# Reading the interface of a minibinder against RsmD

The surface covered by this binder centred on an exposed β-strand of the target, flanked by helices and loops bearing both hydrophobic and charged side chains. The target was the 16S rRNA (guanine(966)-N(2))-methyltransferase RsmD from Acidobacteriota, and the binder was a 92-residue miniprotein. All structures and binding outcomes here are predictions, with no experimental measurements behind them.

Target sequence: MRVIAGILKGRRLKAPTWEGLRPTSDKLRETLFNILAPRMAGARVLDGYAGTGAVGIEALSRGAAAVTFVDSDRRAEALIAENLAHCGVTSGYAIIRSHVERALVDLRATPRSETFDLVFLDPPYESTRGDAGGKHHLDDIVAAAADVLAPNGIVVLEHARRWNSPESAGRARRTRLVPSGDSALSFYKLEREN

Starting binder: MTLKEIAARVLDIMLDNGIDEITLSGEELPGDIRLTQRLLRDEEGRPAIELVLADSAGISVRAGVPLAPPSNMEATKDELRRAAALFERLRR

Predicted starting complex, target first:
Amino acid sequence: MRVIAGILKGRRLKAPTWEGLRPTSDKLRETLFNILAPRMAGARVLDGYAGTGAVGIEALSRGAAAVTFVDSDRRAEALIAENLAHCGVTSGYAIIRSHVERALVDLRATPRSETFDLVFLDPPYESTRGDAGGKHHLDDIVAAAADVLAPNGIVVLEHARRWNSPESAGRARRTRLVPSGDSALSFYKLEREN
Amino acid sequence: MTLKEIAARVLDIMLDNGIDEITLSGEELPGDIRLTQRLLRDEEGRPAIELVLADSAGISVRAGVPLAPPSNMEATKDELRRAAALFERLRR
């Protein structure tokens, strides 16, 4: 896989050497960033369940000012760091080895300088695969992500196409749903209080 | 004394002496904490520093920050303080 556009265009990203980590496809990442293009310059981005870091690195390439990568897997932490180094990225990043749910709670508690213009969430496929009849932990994750947004920020959730993403979660309301193959992207913005 | 205060004080010592790793211990710090730093250069030769805080429980925060000559120390220390504060919260 490779960086699609921007100042890092064409830089190759290393794939995981272990099972269970599926990177976001080049096609889905291109669709995502075509939609997000007006928001990228100077953006502060959180890449949740970051995996290879492909989404966050694409954001940096397209002009994001800073990316926070979150993944609980030590191997993903190392792979993200390796991919940043391979792309020549030496600053404007943080990598948090923690569960995403926990990191969002702790980031909310920090000063406003830690708010994000974009939070991207790509939780494991099993979490979005229609197995969650009464299950609502993804609702909670989206709600927690909304709580760290800047006023005009957006949460993007990648999920299985057949999974019905919530129309609202906490202070966030879904504003767009974009299917792509077996996946979909759900976009959430803060709901106005009036 | 908080982790962010201790770490910021130690960073000067690490940079001045070429120390790339130190273990922080104390009555106010549950468990040992490793602080590492690594000098990086981008393709244009501009310096940056990568700071890592980690513990034996598997929590870590890694941050890449610019390293500019006259204001490097305070800007770098501010980024370390931010990382340390987050790290402390993640460990609670």

In the starting model, the binder's fourth strand paired with the target strand running from Gly92 to Ser98. Its second and third strands reached target Thr90 and Tyr93, while its second helix lay against target Ile96, Asp106 and Leu107. Each trial introduced two mutations into the current lead, meaning the best design so far, and was judged against it.

## Trial 1: Isoleucine 59 to arginine, glycine 64 to glutamine

The complex bearing these mutations was predicted to be far looser than that of the starting design. Both sites lay on the binder's fourth strand, where Ile59 had only grazed target Arg97 and Gly64 had formed backbone hydrogen bonds with target Gly92 and Tyr93. The variant could not be placed reliably on the target. A side chain at position 64 may have crowded the paired strands, although Arg59 could also have contributed.

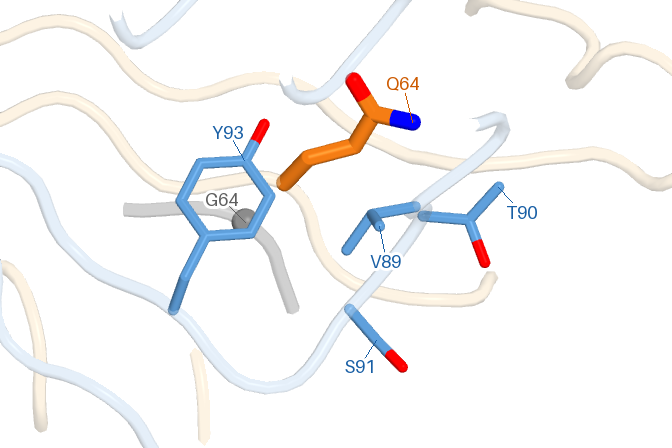
Glycine 64 to glutamine, with the old residue in gray, the new side chain in orange and target Val89, Thr90, Ser91 and Tyr93 in blue. Dashes in these pictures mark polar contacts in a single prediction; the text follows the consensus of the predictions, so the two can differ.

## Trial 2: Valine 65 to serine, leucine 86 to lysine

These mutations yielded a binder expected to grip the target much less firmly than the current lead. Val65, on the fourth strand, had brushed target Thr90 and Ser91, while Leu86, on the second helix, had rested against target Ile96 and Leu107. No dependable binding pose emerged. Burying a charged lysine against those hydrophobic residues was plausibly costly, and serine also favors a strand less than valine does.

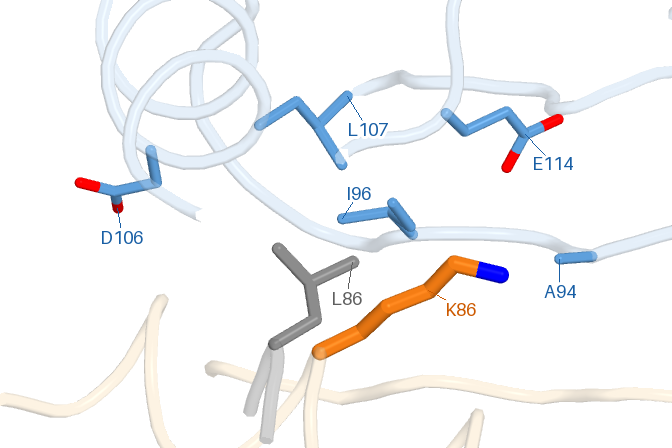
Leucine 86 to lysine, with target Ala94, Ile96, Asp106, Leu107 and Glu114.

## Trial 3: Arginine 62 to lysine, leucine 86 to valine

The modelled interface after these mutations was less stable. On the fourth strand, Arg62 had formed a salt bridge with target Glu77 and lain against Ala81 and Ile95. Lys62 kept the packing and backbone hydrogen bond with Ile95 but lost the other contacts. Val86 scarcely reached target Ile96 and Leu107. Both replacements preserved chemical character while shortening the side chain, suggesting that reach mattered at one or both sites.

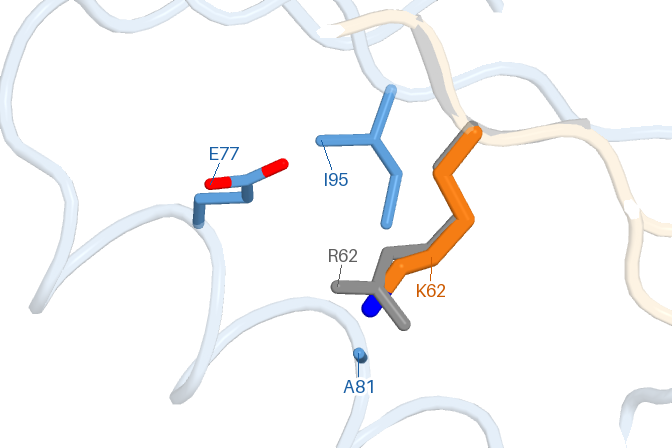
Arginine 62 to lysine, with target Glu77, Ala81 and Ile95.

## Trial 4: Valine 61 to asparagine, alanine 63 to methionine

This variant's predicted affinity for the target increased greatly, and it became the current lead, carrying both fourth-strand mutations forward. Val61 had lightly touched target Ile95, and Asn61 made similarly faint contact with Ala94, Ile95 and Ile96. Ala63 had sat against target Ala94, whereas Met63 only skimmed Tyr93 and Ala94 in this model. These contacts did not explain so large a gain, and neither mutation could be credited alone.

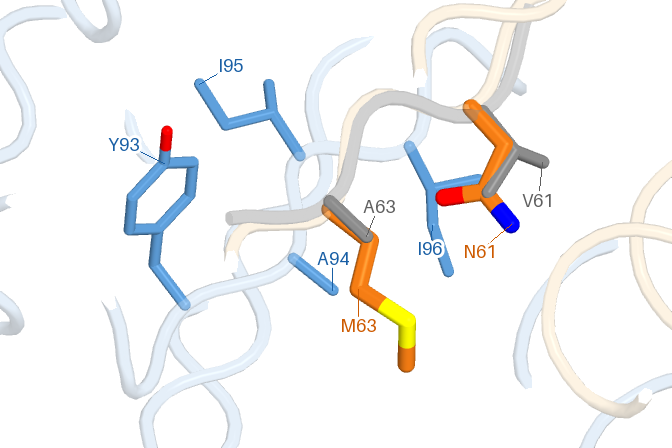
Valine 61 to asparagine and alanine 63 to methionine, with target Tyr93, Ala94, Ile95 and Ile96.

## Trial 5: Arginine 62 to leucine, arginine 89 to aspartate

With this pair, the computed complex was far looser than with the current lead, and its arrangement was uncertain. In the lead, Arg62 lay across target Ala81, Tyr93 and Ile95, no longer bridging to Glu77. Arg89, on the second helix, leaned on target Asp106 and hydrogen bonded through its backbone to Arg102. Leucine may have lacked the reach of arginine, and an aspartate beside target Asp106 may have been repelled.

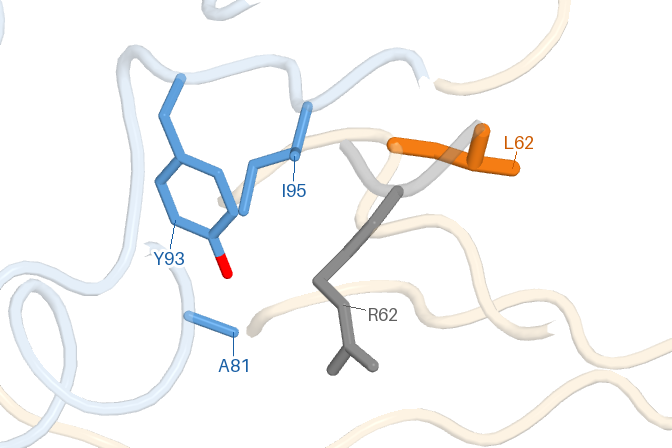
Arginine 62 to leucine, overlaid on the lead's pose, with target Ala81, Tyr93 and Ile95.

## Trial 6: Glutamate 50 to tryptophan, arginine 92 to aspartate

These changes gave a binder predicted to hold the target far less firmly, with no trustworthy pose. Glu50, on the third strand, had hydrogen bonded to target Tyr93, and the backbone of the binder's terminal Arg92 had bonded to target Arg102. Bulky tryptophan cannot accept a hydrogen bond as a carboxylate does, which offered one explanation, though the charge reversal at the terminus remained another.

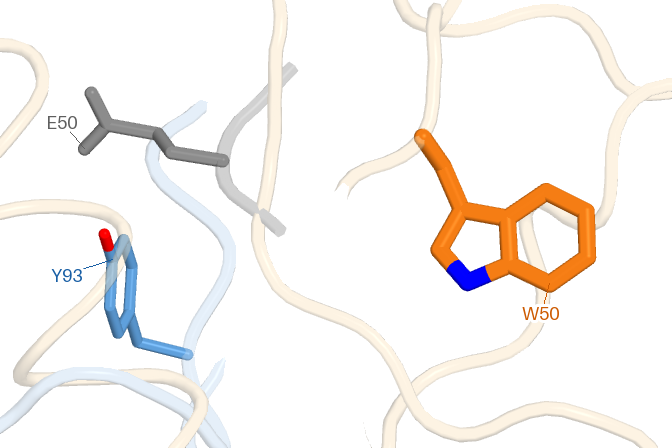
Glutamate 50 to tryptophan, overlaid on the lead's pose, with target Tyr93.

## Trial 7: Leucine 35 to methionine, leucine 40 to lysine

The interface after these mutations was predicted to be more stable, and both passed into the current lead. The two sites lay on the second strand. Neither leucine nor methionine at position 35 made lasting contact with the target, and Lys40 rested on target Thr90 as Leu40 had. Lysine can pack with its hydrocarbon stem while leaving its charge in water, which might have suited this site, but the contacts revealed no clear cause.

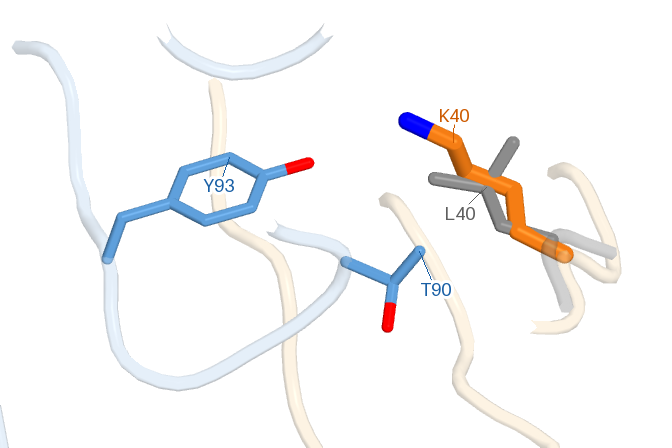
Leucine 40 to lysine, with target Thr90 and Tyr93.

## Trial 8: Isoleucine 59 to valine, leucine 86 to tyrosine

The variant's computed affinity decreased sharply. In the current lead, Ile59 barely met target Arg97, while Leu86 nestled against target Asp106 and Leu107. The variant had no reliable placement from which to read new contacts. Valine was a modest change at a light contact, so a tyrosine ring too large for the space beneath the helix seemed the likelier, though unproven, cause.

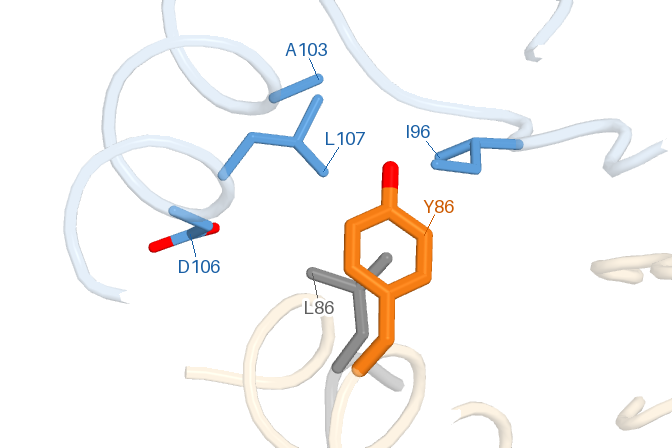
Leucine 86 to tyrosine, overlaid on the lead's pose, with target Ile96, Ala103, Asp106 and Leu107.

## Trial 9: Glycine 58 to glutamine, arginine 62 to lysine

The complex formed with these mutations was expected to be much looser, and its geometry was unresolved. Gly58, on the fourth strand, had hydrogen bonded through its backbone to target Arg97, and Arg62 had covered target Ala81, Tyr93 and Ile95. Glycine permits backbone angles that glutamine resists, so the bond to Arg97 may have become harder to form. Lys62 may also have sacrificed packing, as in trial 3.

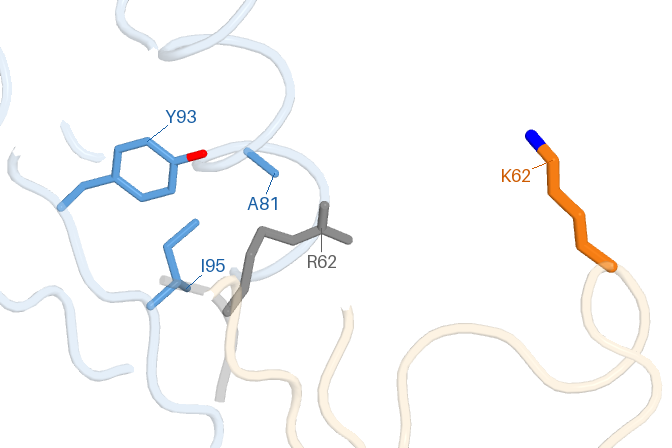
Arginine 62 to lysine, overlaid on the lead's pose, with target Ala81, Tyr93 and Ile95.

## Trial 10: Leucine 90 to phenylalanine, arginine 92 to isoleucine

This pair yielded a binder modelled to grip far less firmly than the current lead. Leu90, on the second helix, had pressed against target Ile96 and Asp106. Phe90 kept those contacts and added Ser98 and Ala103, and both mutated positions retained their backbone hydrogen bonds to target Arg102. However, binder Leu86 lost its packing on target Asp106. The larger ring may have shifted the helix, or the loss of the Arg92 side chain may have mattered. Extra contacts alone did not ensure a better prediction.

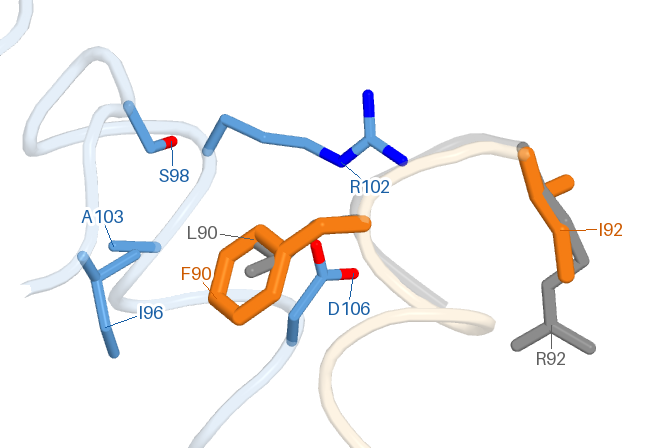
Leucine 90 to phenylalanine and arginine 92 to isoleucine, with target Ile96, Ser98, Arg102, Ala103 and Asp106.

## Trial 11: Glycine 58 to glutamine, glycine 64 to tyrosine

After these mutations, the computed interface was far less stable. The two glycines had made backbone hydrogen bonds at opposite ends of the strand pairing, Gly58 with target Arg97 and Gly64 with target Gly92 and Tyr93. No convincing pose remained. Any of these residues could in principle form such bonds, so the likely difficulty was added bulk or altered backbone shape.

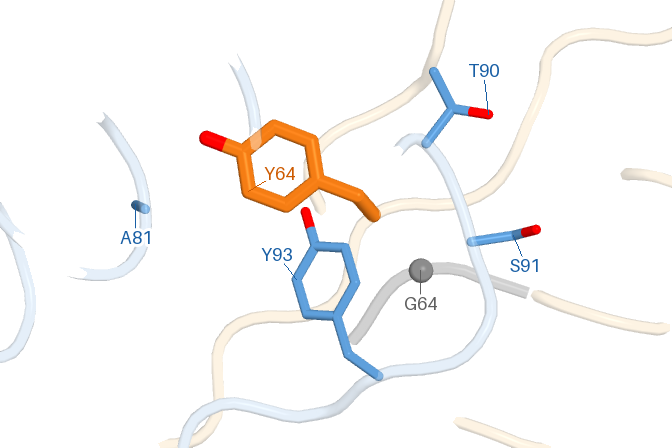
Glycine 64 to tyrosine, with target Ala81, Thr90, Ser91 and Tyr93.

## Trial 12: Lysine 40 to arginine, leucine 90 to aspartate

Predicted affinity fell steeply for this variant. Arg40 lay on target Thr90 just as Lys40 had. Asp90, however, lost the leucine's packing against target Ile96 and Asp106 and its backbone hydrogen bond to Arg102, and it brought a negative charge close to Asp106. Lost packing and repulsion at position 90 were the most plausible explanation, although that mutation was not tested alone.

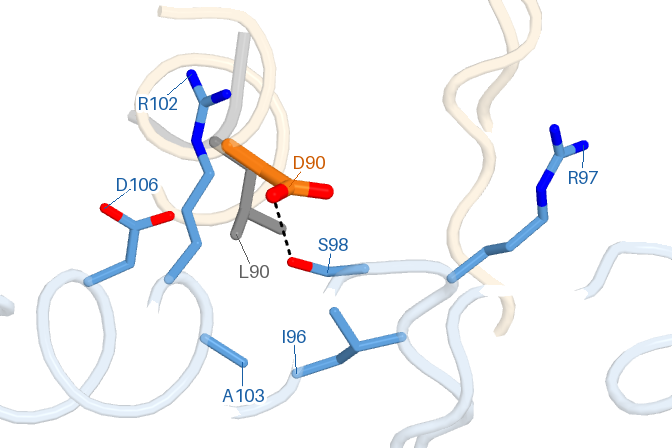
Leucine 90 to aspartate, with target Ile96, Arg102, Ala103 and Asp106 among the surrounding residues.

## Trial 13: Glycine 64 to tyrosine, arginine 82 to asparagine

The complex carrying this pair was predicted to be far looser than with the current lead, and it lacked a well-defined pose. Arg82, on the second helix, had formed a salt bridge with target Glu114 while sitting near the like charge of target Arg44. Neutral asparagine would have removed both the attraction and the repulsion. Tyr64, shared with trial 11, may again have obstructed pairing with target Gly92 and Tyr93.

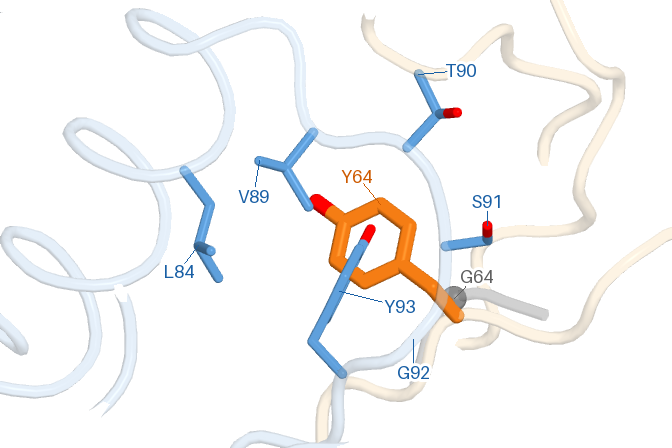
Glycine 64 to tyrosine, overlaid on the lead's pose, with target Leu84 and Val89 through Tyr93.

## Trial 14: Glutamate 50 to methionine, glycine 64 to leucine

These mutations produced a binder expected to grip much less firmly, and its position on the target was uncertain. Both original residues had engaged target Tyr93, Glu50 through its side chain and Gly64 through its backbone. Methionine is a poor hydrogen bond acceptor, and leucine may have held the strands apart. Polar, aromatic and aliphatic replacements of Gly64 had now all accompanied large predicted losses.

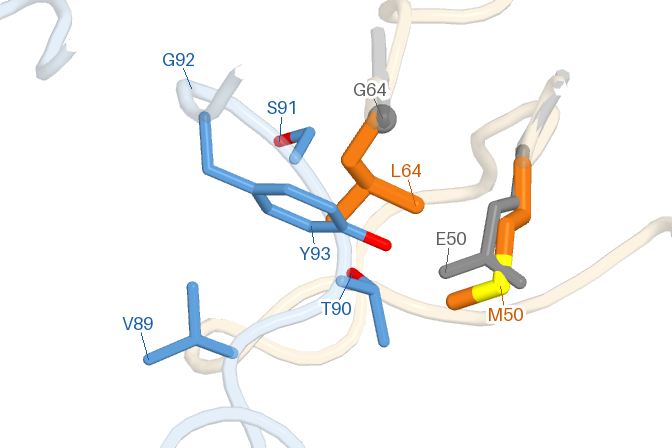
Glycine 64 to leucine and glutamate 50 to methionine, overlaid on the lead's pose, with target Val89 through Tyr93.

## Trial 15: Glycine 58 to tryptophan, serine 60 to histidine

The modelled interface with these mutations was much less stable. On the fourth strand, Gly58 and Ser60 had both made backbone hydrogen bonds with target Arg97, and the serine hydroxyl had bonded to target Glu77. The variant gave no credible bound arrangement, perhaps because one or both rings could not fit where small residues had sat.

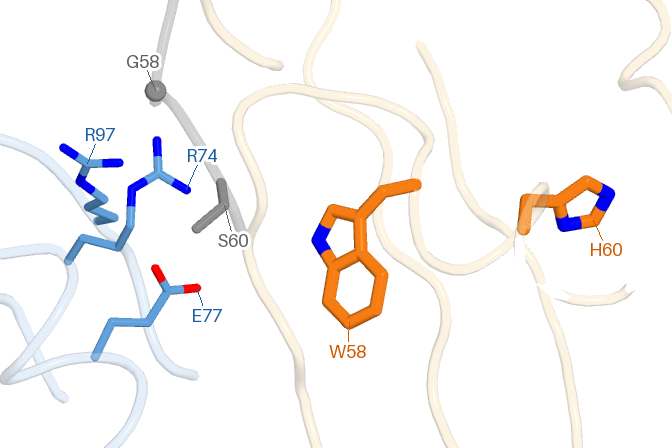
Serine 60 to histidine and glycine 58 to tryptophan, overlaid on the lead's pose, with target Arg74, Glu77 and Arg97.

## The best design and what the target favored

The variant from trial 7 ranked highest, with predicted binding far better than that of the start. It carried leucine 35 to methionine, leucine 40 to lysine, valine 61 to asparagine and alanine 63 to methionine. In its confidently modelled interface, Met63 rested against target Ala94.

Final binder: MTLKEIAARVLDIMLDNGIDEITLSGEELPGDIRMTQRLKRDEEGRPAIELVLADSAGISNRMGVPLAPPSNMEATKDELRRAAALFERLRR

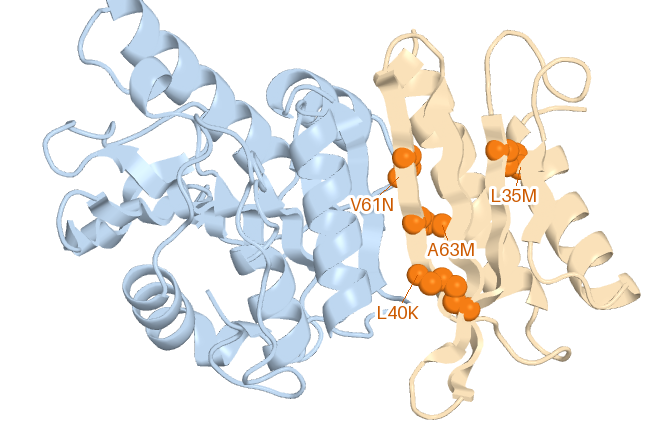
The whole final complex, with the target in pale blue, the binder in pale orange and the side chains that differ from the start as orange spheres.

Because mutations came in pairs, the preferences of single positions remained inferences. Most consistently, the predictions favored close backbone pairing with target Gly92 through Arg97. On the binder, that meant glycine at 58 and 64, a small hydrogen bonding residue at 60, and a long arginine at 62 spanning target Ala81, Tyr93 and Ile95. An acceptor such as binder Glu50 suited target Tyr93. The binder pairs Asn61 with Met63 and Met35 with Lys40 were also favored, for reasons the contacts left open.

On the binder's second helix, the predictions favored leucine-sized hydrophobic side chains at 86 and 90 against target Ile96, Asp106 and Leu107, with arginines retained at 82 and 89 and at the terminal position 92. They argued against bulk at binder positions 58, 60 and 64, shorter side chains at 62 and 86, aromatic or charged residues at 86 and 90, and negative charge beside target Asp106.